Editing a nanobody against Spore-associated protein A

A tyrosine on one strand of Spore-associated protein A, from Xanthomonas, lay at the centre of the site studied here, offering both an aromatic ring and a hydroxyl group. The binder was a nanobody of 118 residues, numbered sequentially along its chain and not by an antibody scheme. All structures and outcomes were computed, and none was measured in a laboratory.

Target sequence, possibly one domain of the protein: MLFGLFGLAHAGAARADGCGGNLIDQKPVSIAGERVGELQLYYNSGNGKNCAVFAHLGSTRGKPLVTSVEVYVCKPNRTNCGVWQWDPWWDRDDGTYAYQAGPVRIDGRDKCVQAMGYLDYKGQTGVAVSGVHCR

Starting nanobody: QVQLVESGGGLVQPGGSLRLSCAASGFTMSRYFFNWYRQVPGQGLEWVTSILVQNQEYYADSVKGRFTVSRDNPKSTVSLQMNSLKPEDTGVYYCMARRIFRPLKYHWGQGTQVTVSS

A model of the two together, with the target as the first chain:
Amino acid sequence: MLFGLFGLAHAGAARADGCGGNLIDQKPVSIAGERVGELQLYYNSGNGKNCAVFAHLGSTRGKPLVTSVEVYVCKPNRTNCGVWQWDPWWDRDDGTYAYQAGPVRIDGRDKCVQAMGYLDYKGQTGVAVSGVHCR
Amino acid sequence: QVQLVESGGGLVQPGGSLRLSCAASGFTMSRYFFNWYRQVPGQGLEWVTSILVQNQEYYADSVKGRFTVSRDNPKSTVSLQMNSLKPEDTGVYYCMARRIFRPLKYHWGQGTQVTVSS
Repeated sequence: MLFGLFGLAHAGAARADGCGGNLIDQKPVSIAGERVGELQLYYNSGNGKNCAVFAHLGSTRGKPLVTSVEVYVCKPNRTNCGVWQWDPWWDRDDGTYAYQAGPVRIDGRDKCVQAMGYLDYKGQTGVAVSGVHCR
Repeated sequence: QVQLVESGGGLVQPGGSLRLSCAASGFTMSRYFFNWYRQVPGQGLEWVTSILVQNQEYYADSVKGRFTVSRDNPKSTVSLQMNSLKPEDTGVYYCMARRIFRPLKYHWGQGTQVTVSS
């Protein structure tokens, strides 16, 4: 049931309304040598938005775990991507999720964007950071 | 109750090295990633490097290959080794801690001056 239908009936819009567009980056996360999650970043040329999810993989699928994903616009001039610098142009989803955090979206037209994802599992926090993607 | 204190700044000639330290008292280190920023004269605040909870290191292009960030959670310290320093590296260097889950929190140190000049 849960894995057989996108946008299953759990909280978090990710299951009903995953990212559209094309996948432009994916970054896995390992905890204790096990690949347990993946940050995915998309761009939809139809609406100009970047969209990110952080998906559980392997043994974390179906386990309610603290999971977060965020997407943000880099600081002006695109010389350094700016979420590390308190950039207020972002979208974020946090919660205890069984399958994924997100989707989260931000306008990517004429912008550089970056995404990050986090998973708490087995007493450790796994982190993925996308590359910087500019339009 | 948390506090970040930078140290190790100073005057150095071009091509020299410095090692900055950030003492992070009161932090649950595994819940924060740490960052170095610098305030360069005539420019805004510039991101330099970050070190995440799994020790992933990220660097601005201008310092990549010359600077190395590290963290020592048992000692509650973050360090920045700066090699092959250039005059454009002159500035006030700040340590910043960002909490990775809610509640979201940002903490800044007071900074340490680095001056690269002949």

That tyrosine, Tyr118, shared the target's strands with hydrophobic Met116 and Val127 and charged Glu70, Arg92, Asp94 and Asp120, while Trp84 and Trp86 lay in a helix and a loop. The nanobody met them with all three binding loops, CDR1 to CDR3, and part of its framework. Each step edited the running best, initially the starting design, and was compared with it. Edits always refer to the binder.

The first step made I100Y, L104P and Y106F in CDR3, and the variant was predicted to bind worse. Tyr100 extended to the target's Met116 and Val127, but its backbone hydrogen bond moved from the target's Arg92 to Tyr118. Pro104 lost the leucine's contact with the target's Trp90, while Phe106 reached the target's Gln85. The larger ring and rigid proline may have displaced the loop, though neither was tested alone. The starting design was retained.

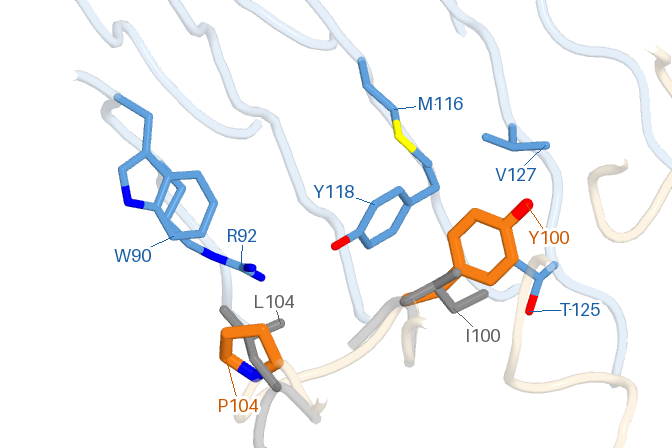
I100Y and L104P near the target's Trp90, Arg92 and Tyr118, with old side chains in gray, new ones in orange and target residues in blue. Only one of the repeated predictions is pictured each time, with dashes for its possible hydrogen bonds; the description keeps to bonds found in a majority of the models.

With F33I in CDR1, the modelled complex seemed about as tightly bound. Phe33 had rested against the target's Trp84 and Met116, whereas Ile33 met Tyr118, and the binder's Ser50 gained the target's Val83. One set of hydrophobic contacts apparently replaced another, and the edit was not kept.

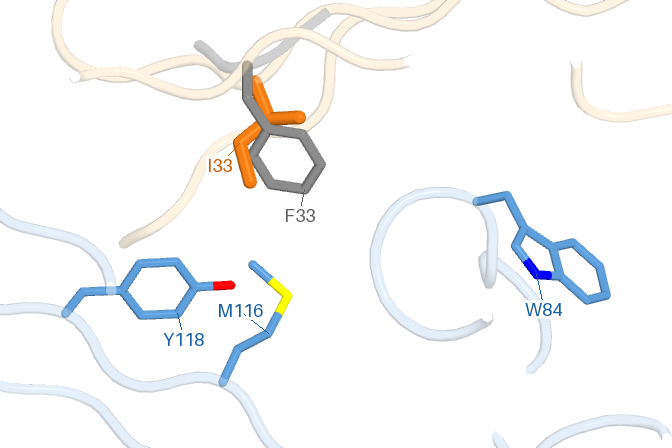
F33I beside the target's Trp84, Met116 and Tyr118.

The predicted effect of Y106K in CDR3 was to strengthen binding. Tyr106 had made no consistent contact, but Lys106 lay against the target's Trp86, and the binder's Phe33 also reached the target's Val127. A lysine's long chain and positive charge both suit a tryptophan ring, which may explain the gain. This variant became the running best.

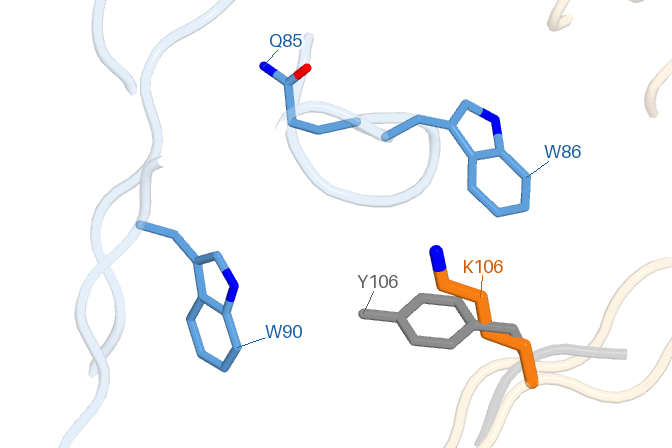
Y106K with the target's Gln85, Trp86 and Trp90.

The variant combining Y58T in CDR2 with R98L and R102P in CDR3 was expected to bind far worse. It could not be placed reliably on the target, so its contacts were unknown. Tyr58 had touched the target's Asn80 and Val129. Arg98 had formed a salt bridge with the target's Glu70 and a hydrogen bond to Tyr118, and Arg102 a salt bridge with the target's Asp94. Neither leucine nor proline could supply those side-chain bonds. The variant was discarded.

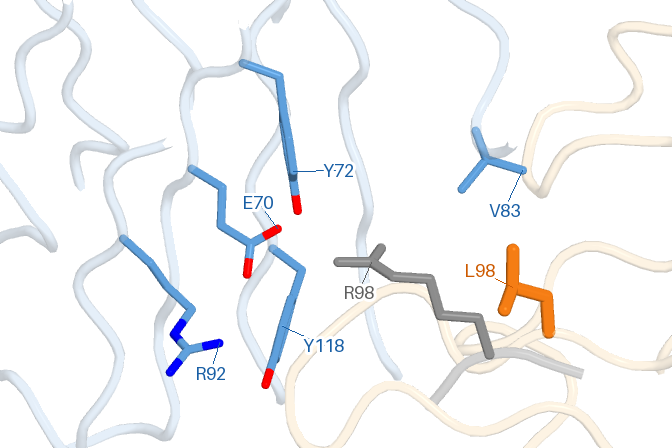
R98L among the target's Glu70, Arg92 and Tyr118.

With R31Y and F33L in CDR1 and R98D in CDR3, the computed complex seemed far more loosely bound. No dependable arrangement emerged. The edits removed Arg31's salt bridge to the target's Asp120, altered a hydrophobic contact, and put an acid where Arg98 had paired with the target's Glu70. Lost attraction and new repulsion were plausible causes, and the running best stood.

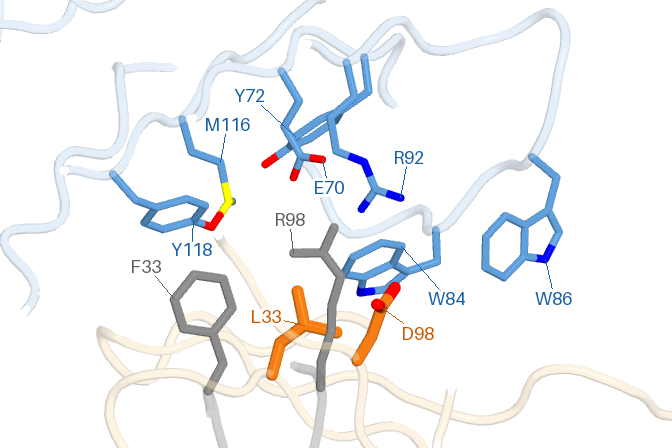
R98D and F33L with the target's Glu70, Arg92, Met116 and Tyr118.

Together, L52W and Q56M in CDR2 and R98F in CDR3 were predicted to weaken binding greatly. The binding geometry was again unresolved. Leu52 had fitted against the target's Val127, where tryptophan may have been too bulky, and methionine lacked the amide with which Gln56 had bonded to that valine's backbone. Arg98 was also lost once more, although never in isolation. None of these edits was kept.

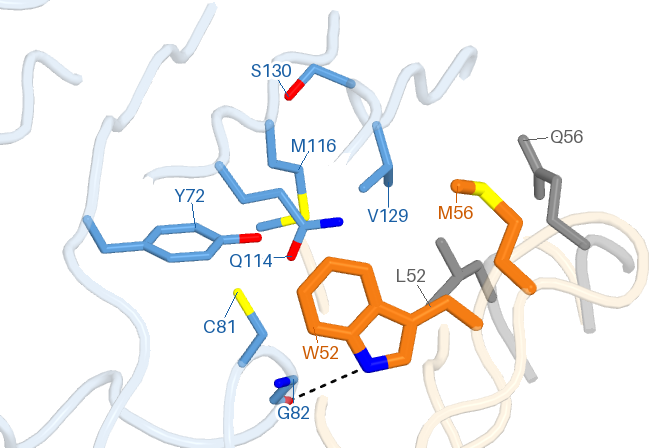
L52W and Q56M near the target's Tyr72, Met116 and Val129.

The variant carrying V53L in CDR2 with F101Y and R102H in CDR3 was predicted to bind far worse. Leu53 kept the valine's partners, the target's Thr125 and Val127. Tyr101 preserved the phenylalanine's contacts and added hydrogen bonds to the target's Asp120 and, through its backbone, Arg92. His102, however, gave up the salt bridge to the target's Asp94 and only grazed Arg92, while the binder's Gln54 lost its hydrogen bond to the target's Val127 backbone. These changes did not clearly explain so large a decline, and the variant was set aside.

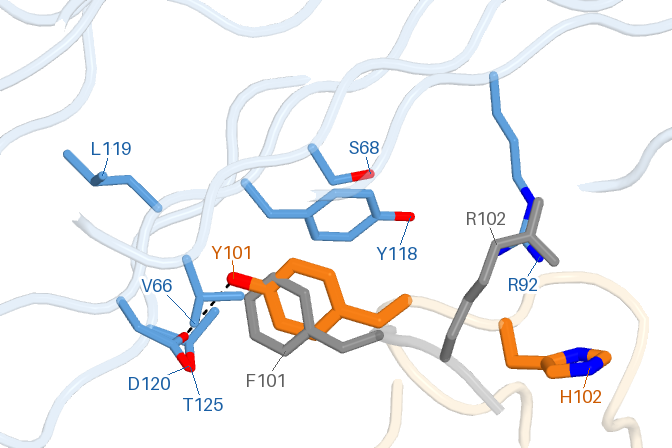
F101Y and R102H with the target's Arg92, Tyr118 and Asp120.

With S30P in CDR1, L52E in CDR2 and F101Y in CDR3, the modelled complex seemed much more loosely bound. Its orientation remained uncertain. The binder's Ser30 had only brushed the target's Thr125, but proline could have constrained the loop. Glutamate brought a charge to the hydrophobic position facing the target's Val127, and tyrosine added a hydroxyl to Phe101's well-surrounded ring. Any of these could have contributed, and the running best was unchanged.

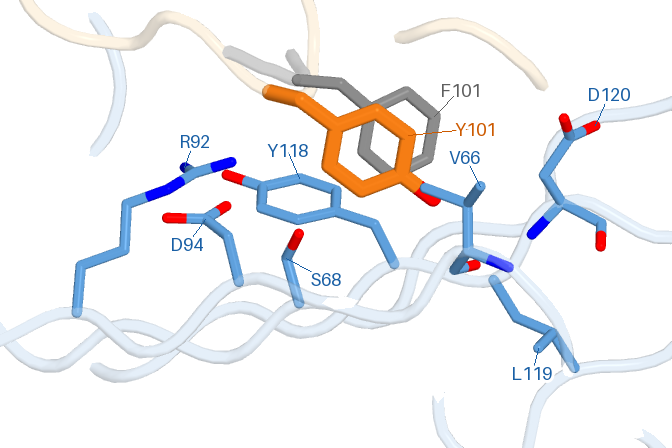
F101Y, with the variant laid onto the earlier design's pose, near the target's Val66, Ser68, Tyr118 and Asp120.

The expected effect of F101I alone was to weaken binding. Phe101 had nestled among the target's Val66, Ser68, Tyr118, Asp120 and Thr125, whereas Ile101 made only glancing contact with Val66 and Asp120. The binder's Ile100 also lost its backbone hydrogen bond to the target's Arg92. A short, branched side chain apparently could not cover the same surface, so phenylalanine stayed.

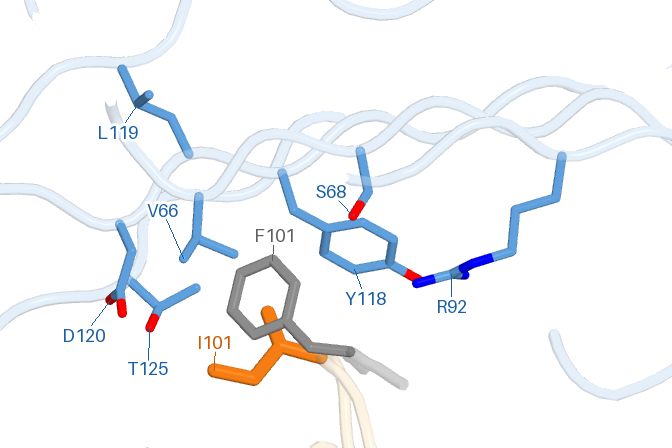
F101I amid the target's Val66, Ser68, Tyr118, Asp120 and Thr125.

The variant with R31H in CDR1, Q54L in CDR2 and K106E in CDR3 was computed to bind far worse. It settled into no trustworthy position. Histidine, usually neutral, was a poor substitute for Arg31 opposite the target's Asp120. Leucine could not reproduce Gln54's hydrogen bonds to the backbone of the target's Ser30 and Val127, and glutamate reversed the charge beside the target's Trp86. The effects could not be separated, and all were dropped.

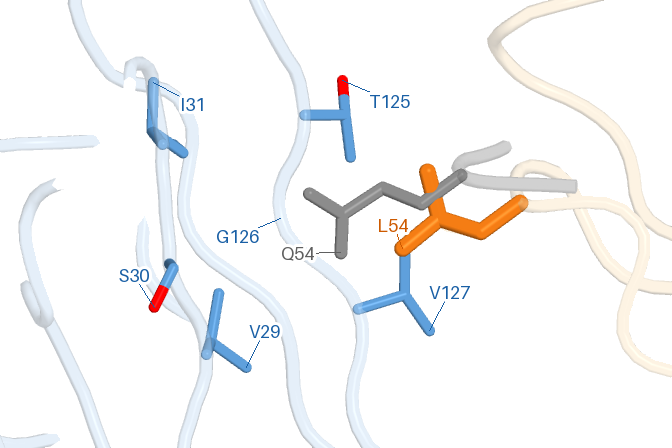
Q54L beside the target's Ser30, Gly126 and Val127.

With I100V, R102G and L104I in CDR3, the predicted complex seemed more tightly bound. Val100 kept the backbone hydrogen bond to the target's Arg92 and touched Tyr118 instead of Thr125, while Ile104 retained the target's Trp90 and Arg92. Arg102 had paired with the target's Asp94 but also sat near the like-charged Arg92; Gly102 formed backbone hydrogen bonds with both. Elsewhere, the binder's Leu52 gained the target's Met116 and Phe101 gained Leu119, although Phe33 drew away from Met116, Tyr118 and Val127. Glycine's flexibility may have let the loop sit closer than proline or histidine allowed, but no edit was isolated. All three entered the running best.

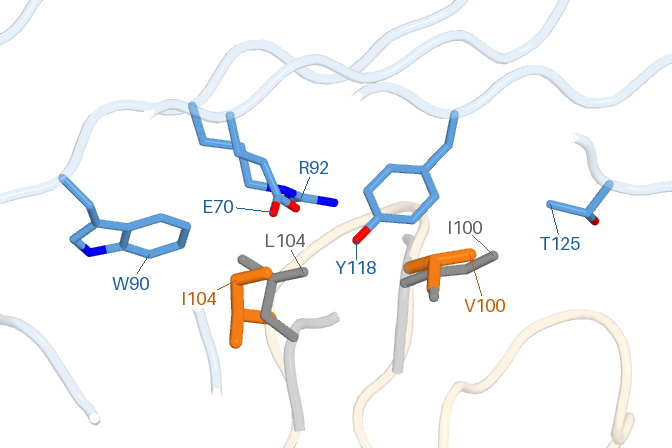
I100V and L104I with the target's Trp90, Arg92, Tyr118 and Thr125.

The predicted effect of F33H and F34M in CDR1, with E57T in CDR2, was to weaken binding. His33 left the target's Val83 and Trp84 and hydrogen-bonded to Tyr118, while positions 34 and 57 made no lasting contact before or after. The binder's Ser30 lost its backbone hydrogen bond to the target's Thr125, and Leu52 lost the target's Met116. Since isoleucine had been tolerated at position 33, histidine's polarity was a possible cause, as were indirect effects of the other edits. The variant was not adopted.

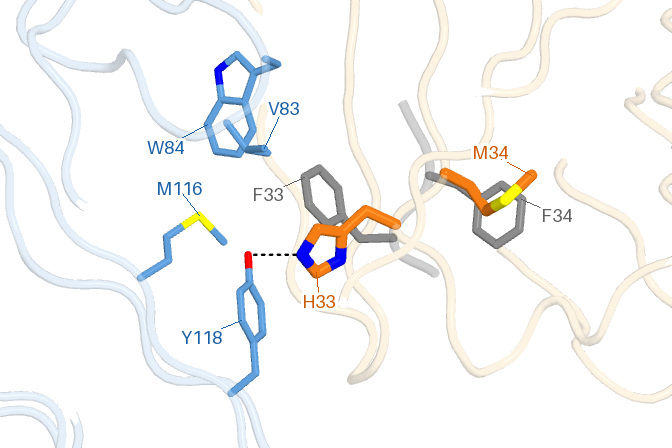
F33H and F34M near the target's Val83, Trp84, Met116 and Tyr118.

The R31N variant was predicted to bind worse. Arg31 had reached from CDR1 to the target's Asp120, but the shorter, neutral asparagine found no regular partner, and the binder's Ser30 lost its bond to the target's Thr125. This single edit suggested that the salt bridge helped anchor the loop, and arginine was retained.

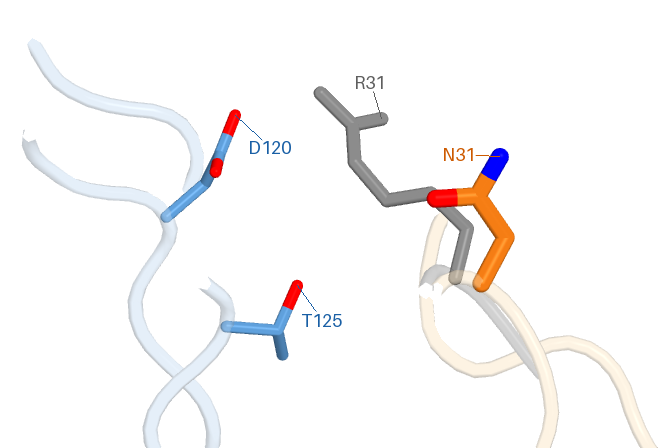
R31N opposite the target's Asp120 and Thr125.

With L52V in CDR2, the modelled complex seemed far more loosely bound. Leu52 had spanned the target's Met116 and Val127, whereas valine reached only Val127. The binder's Val53 lost Val127, Phe33 lost the target's Val83 while gaining Tyr118, and Ser30 lost its bond to the target's Thr125. Leucine's reach probably helped seat both CDR1 and CDR2, and it was kept.

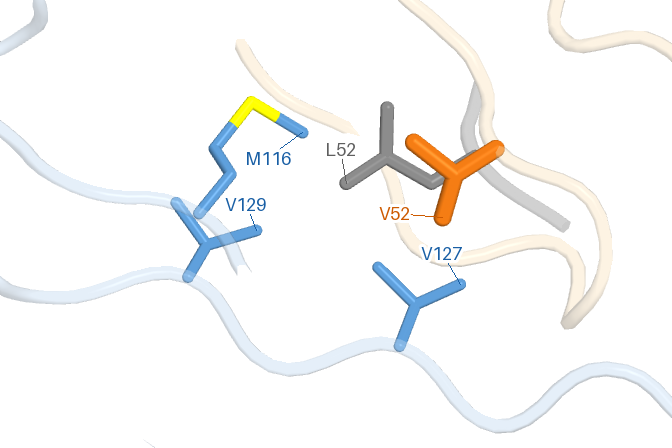
L52V with the target's Met116, Val127 and Val129.

The expected effect of F101K in CDR3 was to weaken binding greatly. No credible complex was obtained. Phe101 had covered the target's strands from Val66 to Ser68 and from Tyr118 to Asp120, as well as Thr125. Despite the nearby acid, a flexible, charged chain seemed unable to replace the flat ring, and the edit was rejected.

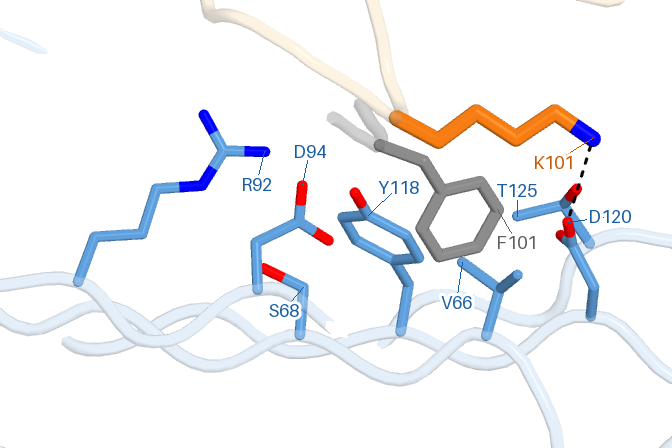
F101K near the target's Val66, Arg92, Tyr118 and Asp120.

The best design overall carried I100V, R102G, L104I and Y106K. It was predicted to bind far better than the start, with moderate confidence in its interface, although Lys106 no longer made a steady contact.

Final nanobody: QVQLVESGGGLVQPGGSLRLSCAASGFTMSRYFFNWYRQVPGQGLEWVTSILVQNQEYYADSVKGRFTVSRDNPKSTVSLQMNSLKPEDTGVYYCMARRVFGPIKKHWGQGTQVTVSS

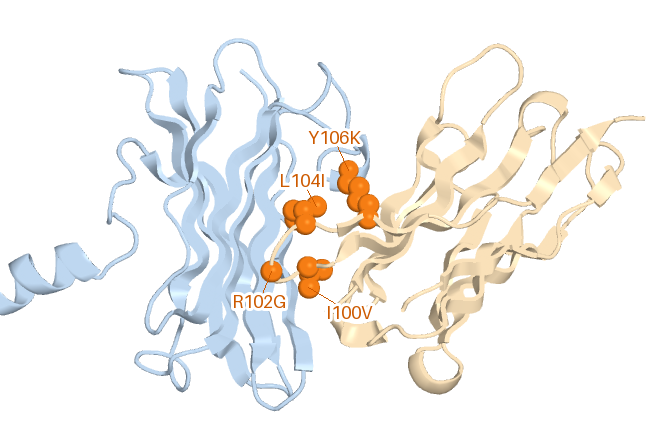
The whole final complex, with the target in pale blue, the binder in pale orange and the side chains that differ from the start as orange spheres.

The predictions favored, most clearly, a binder with phenylalanine at 101 against the target's Val66 and Tyr118, leucine at 52 across Met116 and Val127, and arginine at 31 facing Asp120. Lysine outperformed tyrosine at 106, near the target's Trp86, and position 33 accepted phenylalanine or isoleucine. Combined edits gave less direct support for Arg98 opposite the target's Glu70, Gln54 along the target's backbone, and glycine at 102 with aliphatic residues at 100 and 104 around the target's Arg92. The predictions disfavored shortening the hydrophobic side chains at 52 and 101, placing charge there, or removing the arginines at 31 and 98.